The target is the lipopolysaccharide export system ATP-binding protein LptB.

Target sequence: MNESIVEFEGVYKKFGDKEVFKDLNINIPKGKIVGLLGPNGSGKTTMIKMINGLTQCDKGKVKINGLKPSVKTKEIISYLPDRNHLNEDMRVKEVLKFFSDFYKDFDMKKAKDMIKNLNLDINEKIKSMSKGTKEKVALILVMSRNVKLYILDEPIGGVDPASRAYIIKTILKNYNEDSTLLISTHLINEIENICDEVIIISNGKIILKGEVDDIRENKGMSIDALFKEEFKC

Starting nanobody sequence: QVQLQESGGGLVQPGGSLRLSCAASGDVFSIYQMGWYRQSPGKQRELVATITSDGRTDHVYSVKGRFTISRENAKNAWYLQMNSLKPEDTGVYYCHALLYLGIESWGQGTQVTVSS

Here is the predicted structure of the unmutated complex.
Amino acid sequence: MNESIVEFEGVYKKFGDKEVFKDLNINIPKGKIVGLLGPNGSGKTTMIKMINGLTQCDKGKVKINGLKPSVKTKEIISYLPDRNHLNEDMRVKEVLKFFSDFYKDFDMKKAKDMIKNLNLDINEKIKSMSKGTKEKVALILVMSRNVKLYILDEPIGGVDPASRAYIIKTILKNYNEDSTLLISTHLINEIENICDEVIIISNGKIILKGEVDDIRENKGMSIDALFKEEFKC
Amino acid sequence: QVQLQESGGGLVQPGGSLRLSCAASGDVFSIYQMGWYRQSPGKQRELVATITSDGRTDHVYSVKGRFTISRENAKNAWYLQMNSLKPEDTGVYYCHALLYLGIESWGQGTQVTVSS
Repeated sequence: MNESIVEFEGVYKKFGDKEVFKDLNINIPKGKIVGLLGPNGSGKTTMIKMINGLTQCDKGKVKINGLKPSVKTKEIISYLPDRNHLNEDMRVKEVLKFFSDFYKDFDMKKAKDMIKNLNLDINEKIKSMSKGTKEKVALILVMSRNVKLYILDEPIGGVDPASRAYIIKTILKNYNEDSTLLISTHLINEIENICDEVIIISNGKIILKGEVDDIRENKGMSIDALFKEEFKC
Repeated sequence: QVQLQESGGGLVQPGGSLRLSCAASGDVFSIYQMGWYRQSPGKQRELVATITSDGRTDHVYSVKGRFTISRENAKNAWYLQMNSLKPEDTGVYYCHALLYLGIESWGQGTQVTVSS
């Protein structure tokens, strides 16, 4: 039985003269909440794009549930990118219907429950919403799918501090409990208590990987404190 | 919804060139990334090149220096210029649009055959 949902084996990636990855090796376990942590520019978004089949490595292998990234692997992934562009002319209810028609695994009841719990107006047009409200709608769409891998790129980075707890709670309540949740963020203190494991990446290299409880015990400090010490911030 | 139509495929000798075109219609404002994929006989569909709405391009290693993706926003179209074609480039080429939150649209495909 393969215990990993994502495997990178000897992965290289370069954009022009910029080397993003040099011999990157990493596994992401099945059925866990995994924090992908690191400073901006560390390679987090490129890694996520490779998992989603939106870019390819130059050398090495990337496997998603044992398969190369493909149309088939995209069917088991629900992805919240760092920036998204919802159709500004649609109302929330129309966006929900569009996603329900497109994705067979979309759970409309779950989506409507999240709309209610986040105090959103199902009849409102996307263009009338603040940036933070648009991010909440995007999160609802992603979390309303029933998939094996949820990938959330900076889900709380654009959200005011008062709303972050609600966003995290919404994520935890609504993901498929047997699935893997990969959360990419620089806001480590906000998510480290919900993660089973963390991966800290810098300059395309894995600095630290392991179970949160083991790391805290062995190092005698929080993940956030470790990050600040490592990167002098 | 977004509808995509490819054109420009055909038969060409090794070392030759082809230019593929993709025309998009429908809700084209939702397109966040445009691209080309190909499927060789007996293989899965694979990425060839992408271009974002802000113009950033990426090409897979096997086609770098030979293929160039470009776009023409006024026409809601994008292109794949394929130079120095090799037999291993043979396959069905699909234009691809990535819409927000992972929704994708695909063309019907256009056959490219590189044979002496």

Every structure and outcome here is a computed prediction rather than a measurement.

Q: The first candidate carries Y100F in CDR3, where Tyr100 rests against the target's His85, Leu86, Phe98 and Phe99. Would you keep it or drop it?

A: Either way; predicted binding barely shifts. Phenylalanine touches the same residues, suggesting that the hydroxyl adds little. The starting design remains the parent sequence, on which new mutations are made.

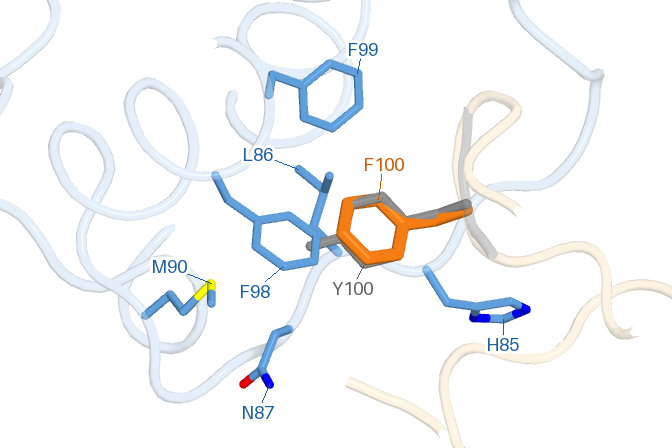
Y100F beside target His85, Leu86, Phe98 and Phe99, with the old side chain gray, the new one orange and target residues blue. Here and below, any dashes link polar atoms that lie close in one sampled model; some don't hold up in repeat predictions, and the text doesn't count them.

Q: Tyr32 in CDR1 has no steady contact with LptB. Does Y32I make the nanobody bind better?

A: Yes, predicted binding goes up. Ile32 settles against the target's His85, so the smaller, branched side chain may fit this loop better. Y32I joins the parent sequence.

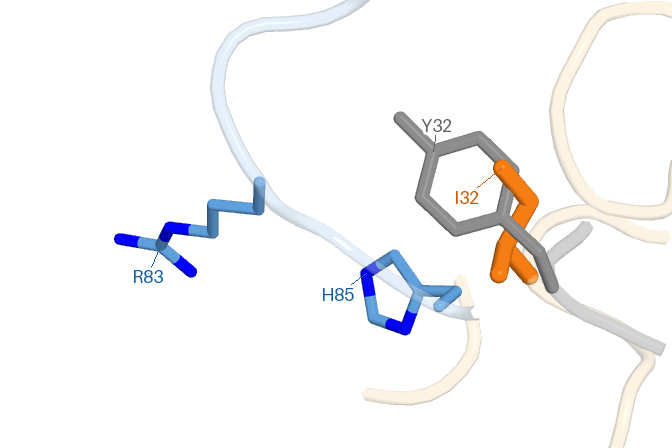
Y32I with target Arg83 and His85.

Q: L98Y replaces a CDR3 leucine that touches the target's Leu54. Is this candidate likely to gain or lose affinity?

A: It is predicted to gain, and L98Y is carried forward. Tyr98 still touches Leu54, and now the binder's Gln33 does too. Binder Ser30 gains a hydrogen bond to the target's His85 backbone, while binder Val60 leaves target Gln56. The larger ring may seat the nanobody in a way that engages CDR1 better.

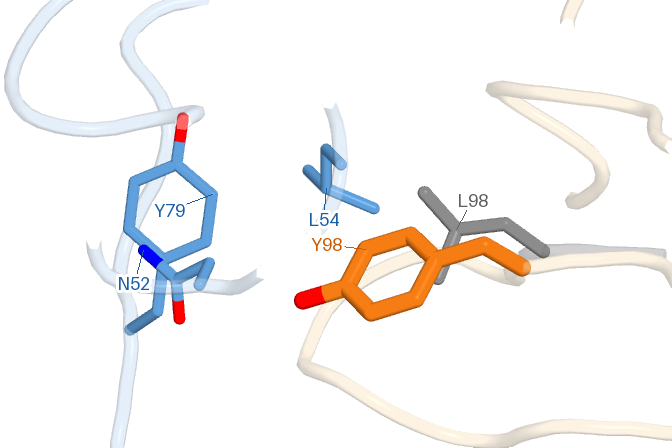
L98Y with target Asn52, Leu54 and Tyr79.

Q: Ile103 in CDR3 nestles among the target's Phe98, Phe99, Phe102 and Tyr103, and its backbone hydrogen-bonds to that tyrosine. Would you keep I103P?

A: Drop it; predicted binding suffers badly. Pro103 touches only Phe102, and the backbone bonds from binder positions 101 and 103 to the target's Tyr103 disappear. Proline is rigid and lacks a backbone NH, so it probably distorts the loop facing this aromatic patch.

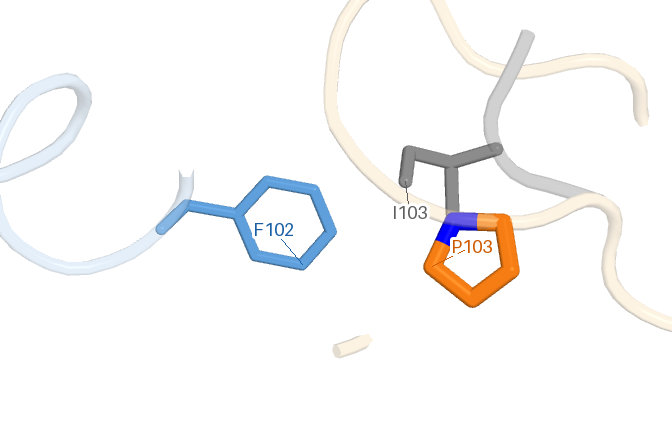
I103P with target Phe102, the old binder overlaid on the new pose.

Q: Leu101 in CDR3 sits in a pocket formed by the target's Leu80, Phe99, Ala138, Leu141 and Val142. Does L101Y improve binding?

A: No, it is predicted to bind worse, so leucine stays. Tyrosine reaches the target's Pro81 and Leu86 and hydrogen-bonds to Asn84, but loses Leu141 and Val142. CDR1 contacts from Asp27 and Ser30 also slip. The ring seems a poor shape for this hydrophobic pocket.

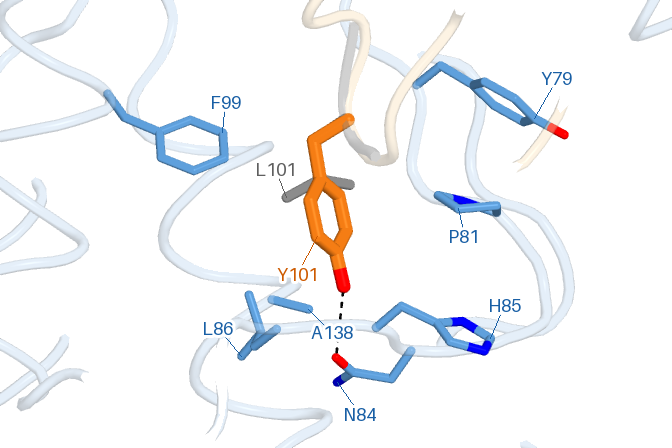
L101Y with target Pro81, Asn84, Leu86, Phe99 and Ala138.

Q: L101F swaps the same pocket-filling leucine for a ring without a hydroxyl. Is affinity likely to rise or fall?

A: It is predicted to fall sharply, and the mutation is discarded. Phe101 picks up the target's Pro81, Asn84 and Leu86 but loses Leu80 and Leu141, and the binder's neighboring Tyr100 loses contacts too. Both rings fare worse than leucine, which points to shape more than polarity. The contacts don't clearly explain why phenylalanine costs more.

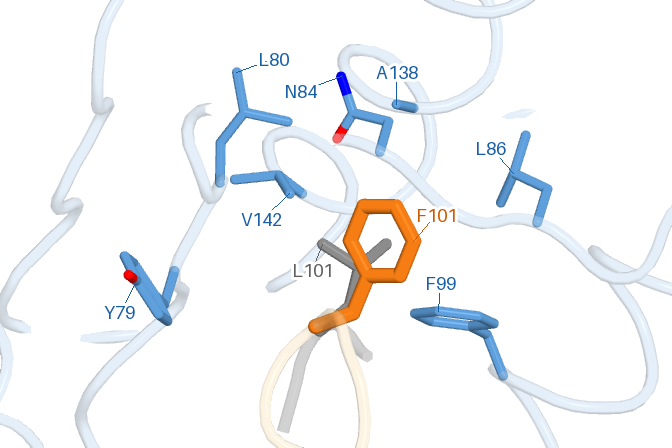
L101F with target Leu80, Asn84, Leu86, Phe99, Ala138 and Val142.

Q: Ser53 in CDR2 only grazes the target's His85. Would you keep or drop S53R?

A: Keep it; modelled binding improves. Arg53 lies against His85, probably because its long side chain spans a gap that serine cannot. No new salt bridge appears. S53R enters the parent sequence.

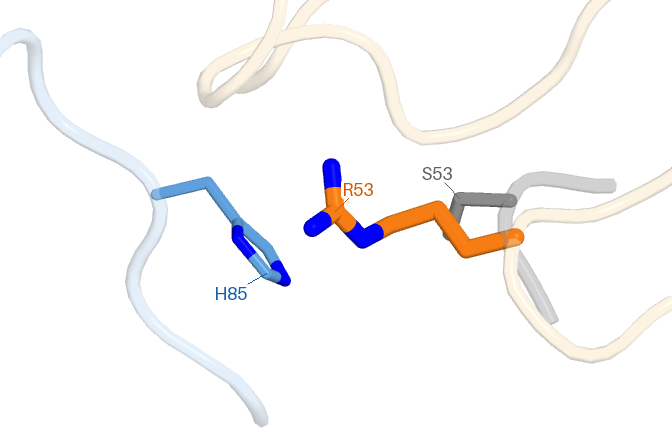
S53R with target His85.

Q: The binder's Tyr100 now touches the target's Pro81, Asn84, His85, Leu86 and Ala138, with a hydrogen bond to Asn84. Does Y100F help in this setting?

A: No, predicted binding stays about the same. Phenylalanine preserves the packing and gives up the hydrogen bond, suggesting that the ring does the work. The parent sequence retains tyrosine.

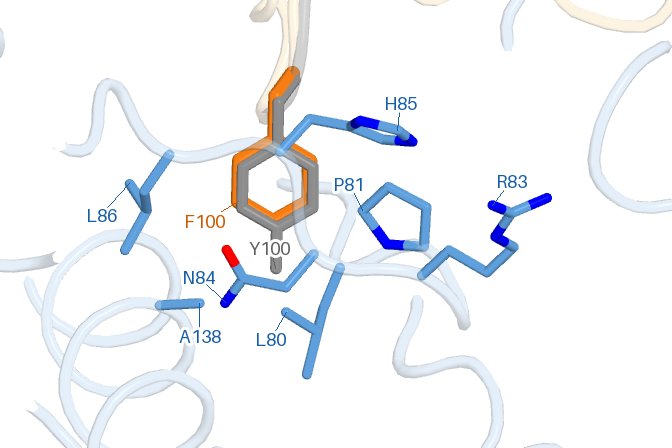
Y100F with target Pro81, Asn84, His85, Leu86 and Ala138.

Q: Asp58 in CDR2 forms a salt bridge with the target's Lys13, touches Phe15 and hydrogen-bonds to Thr55. Should D58N gain or lose affinity?

A: Expect a large loss, so aspartate stays. Asparagine trades all those contacts for a hydrogen bond to the target's Gln56. The two side chains are nearly the same size, making the missing negative charge the likely cause.

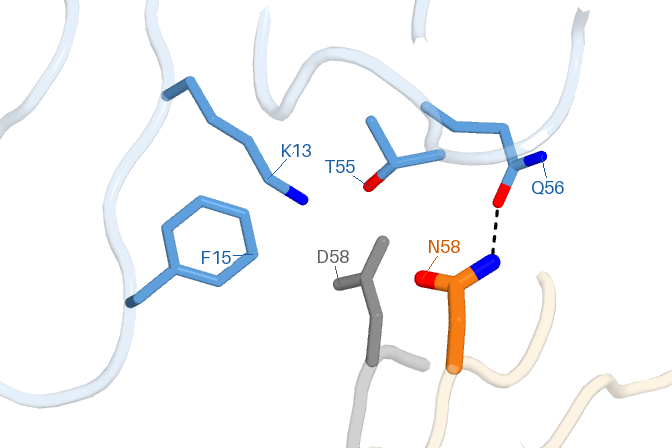
D58N with target Lys13, Phe15, Thr55 and Gln56.

Q: Y98W enlarges the CDR3 ring that leans on the target's Leu54. Is this candidate one to keep?

A: Drop it; predicted binding suffers. Tryptophan holds on to Leu54 and also reaches the target's Lys74, so the contacts alone don't explain the decline. It may be too bulky for a site where tyrosine outperforms the smaller leucine as well.

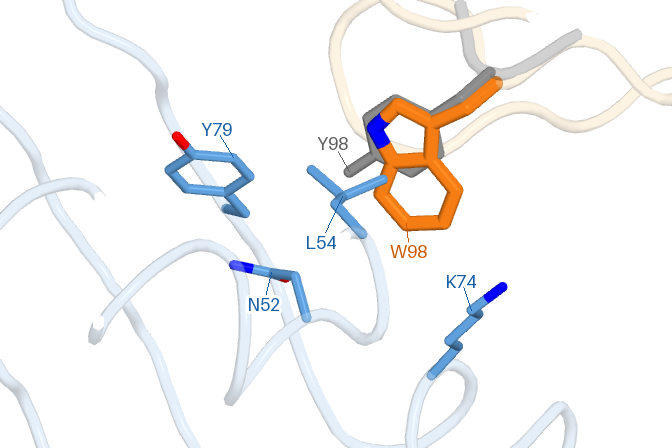
Y98W with target Asn52, Leu54, Lys74 and Tyr79.

Q: Gln33 in CDR1 touches the target's Leu54 and hydrogen-bonds to its backbone. Does Q33G make binding stronger?

A: No, computed binding weakens, and Gln33 is retained. Glycine makes no lasting contact. The binder's Thr50 picks up a bond to the Leu54 backbone and binder Asp58 rearranges its contacts, but that apparently cannot replace the glutamine side chain.

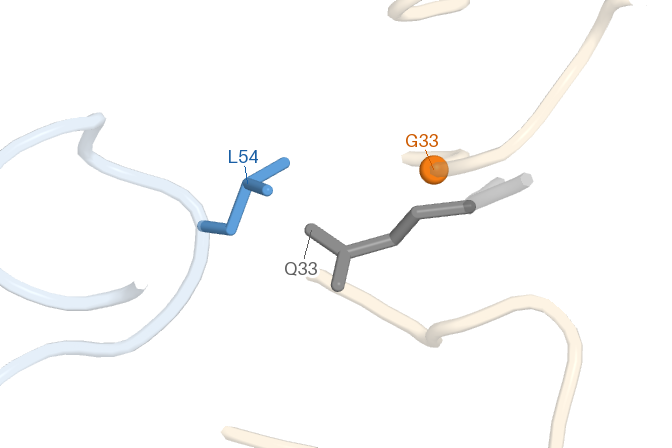
Q33G with target Leu54.

Q: Y100V puts valine where the CDR3 tyrosine spans the target's Pro81, Asn84, His85, Leu86 and Ala138. Which way is affinity likely to move?

A: It is predicted to drop steeply, so the parent sequence stands. Valine reaches only His85 and Leu86, and the binder's Asp27, Phe29 and Ser30 lose contacts too. A broad ring may both fill this site and help hold CDR1 against the target.

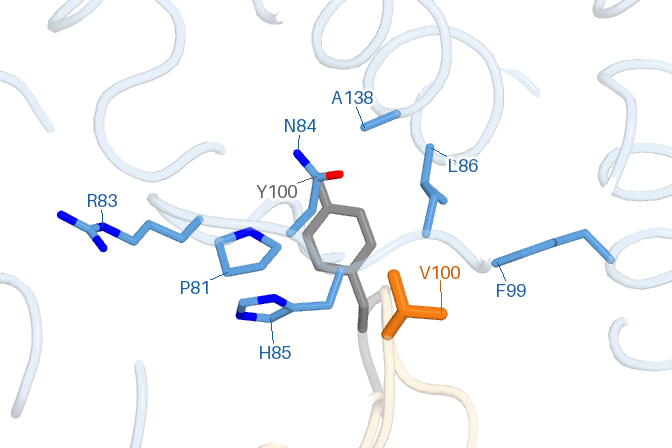
Y100V with target Pro81, Asn84, His85, Leu86 and Ala138.

Q: Phe29 in CDR1 lies against the target's His85. Would you keep or drop F29G?

A: Either way; modelled binding hardly moves. Glycine just brushes His85, while the binder's framework Leu47 gains contact with target Thr55. With other binder residues surrounding His85, this ring may be redundant. The parent sequence keeps Phe29.

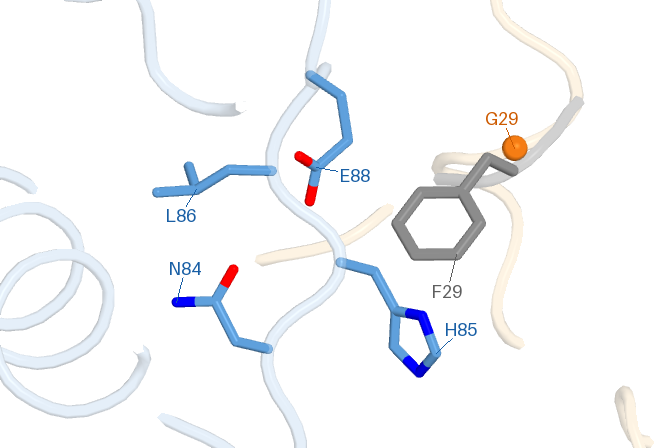
F29G with target Asn84, His85, Leu86 and Glu88.

Q: Glu104 in CDR3 makes a salt bridge with the target's Lys74. Does E104L give a better binder?

A: No, it is predicted to bind far worse and is set aside. Leucine still touches Lys74, but nonpolar contact appears to be a poor substitute for pairing with the lysine's positive charge.

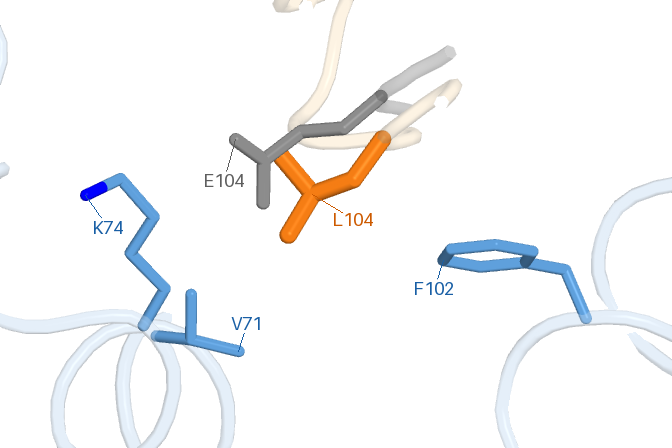
E104L with target Val71, Lys74 and Phe102.

Q: Y100I places isoleucine where the CDR3 tyrosine meets the target's Ala138 and the loop around His85. Is a gain or a loss of affinity more likely?

A: A large loss is predicted, so tyrosine stays. Isoleucine touches the target's Asn84, His85 and Leu86 but misses Pro81 and Ala138. The binder's Phe29, Ser30 and Arg53 lose their His85 contacts, and its Arg56 comes near the like-charged target Lys49. As with valine, a branched side chain seems unable to stand in for a flat ring.

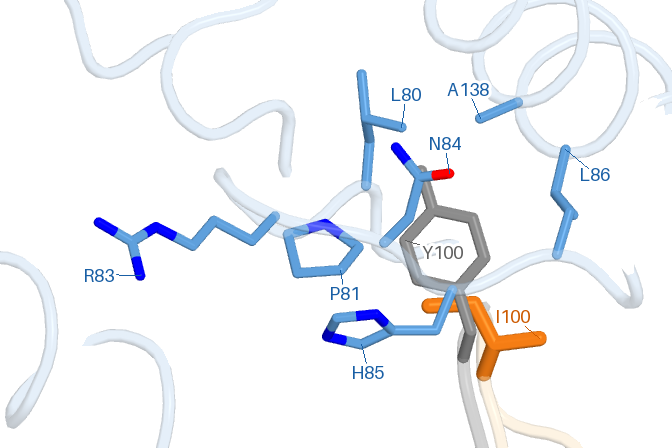
Y100I with target Pro81, Asn84, His85, Leu86 and Ala138.

Q: D58A puts alanine in place of the CDR2 aspartate that engages the target's Lys13, Phe15 and Thr55. Keep it or drop it?

A: Drop it; predicted binding suffers greatly. Alanine only skims Lys13 and Thr55, and the binder's Arg56 ends up near the target's Lys49, both positively charged. Together with D58N, this suggests that the salt bridge matters.

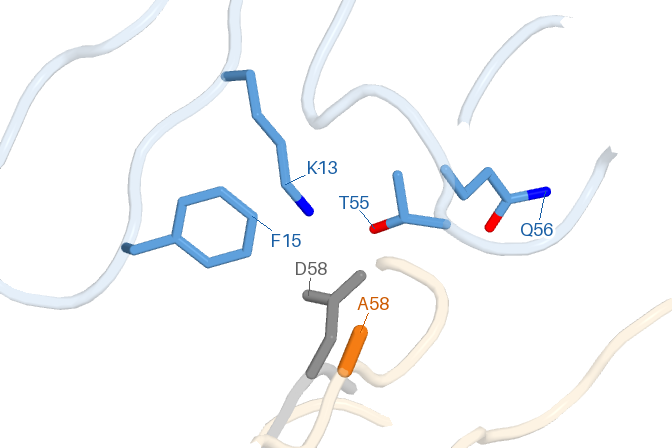
D58A with target Lys13, Phe15, Thr55 and Gln56.

The best design overall combines Y32I, S53R and L98Y. It is predicted to bind far better than the starting nanobody, with moderate confidence in the modelled interface.

Final sequence: QVQLQESGGGLVQPGGSLRLSCAASGDVFSIIQMGWYRQSPGKQRELVATITRDGRTDHVYSVKGRFTISRENAKNAWYLQMNSLKPEDTGVYYCHAYLYLGIESWGQGTQVTVSS

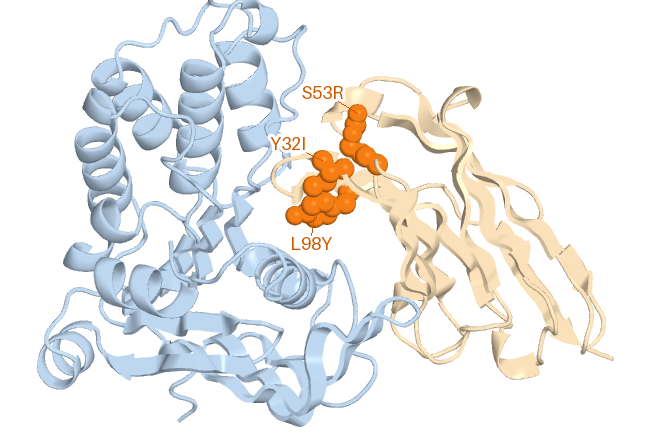
The final complex, with LptB pale blue, the nanobody pale orange and side chains that differ from the start as orange spheres.

Against LptB, the predictions favor a closely fitted, hydrophobic CDR3. Binder position 100 wants an aromatic ring, either tyrosine or phenylalanine, along the target's Pro81 to Leu86 loop. Position 101 prefers leucine in the pocket lined by target Leu141 and Val142, and isoleucine at 103 suits the aromatic patch around target Tyr103. Beside the target's Leu54, the favored binder residues are Tyr98 and the hydrogen-bonding Gln33.

Around that core, the predictions favor acidic side chains facing the target's lysines: binder Asp58 with Lys13, and binder Glu104 with Lys74. They also reward packing against the target's His85 from binder Ile32 and Arg53, although the ring at binder position 29 appears dispensable.

The changes they warn against in the binder are neutralizing either acid, or placing valine or isoleucine at 100, an aromatic ring at 101, proline at 103, tryptophan at 98 or glycine at 33.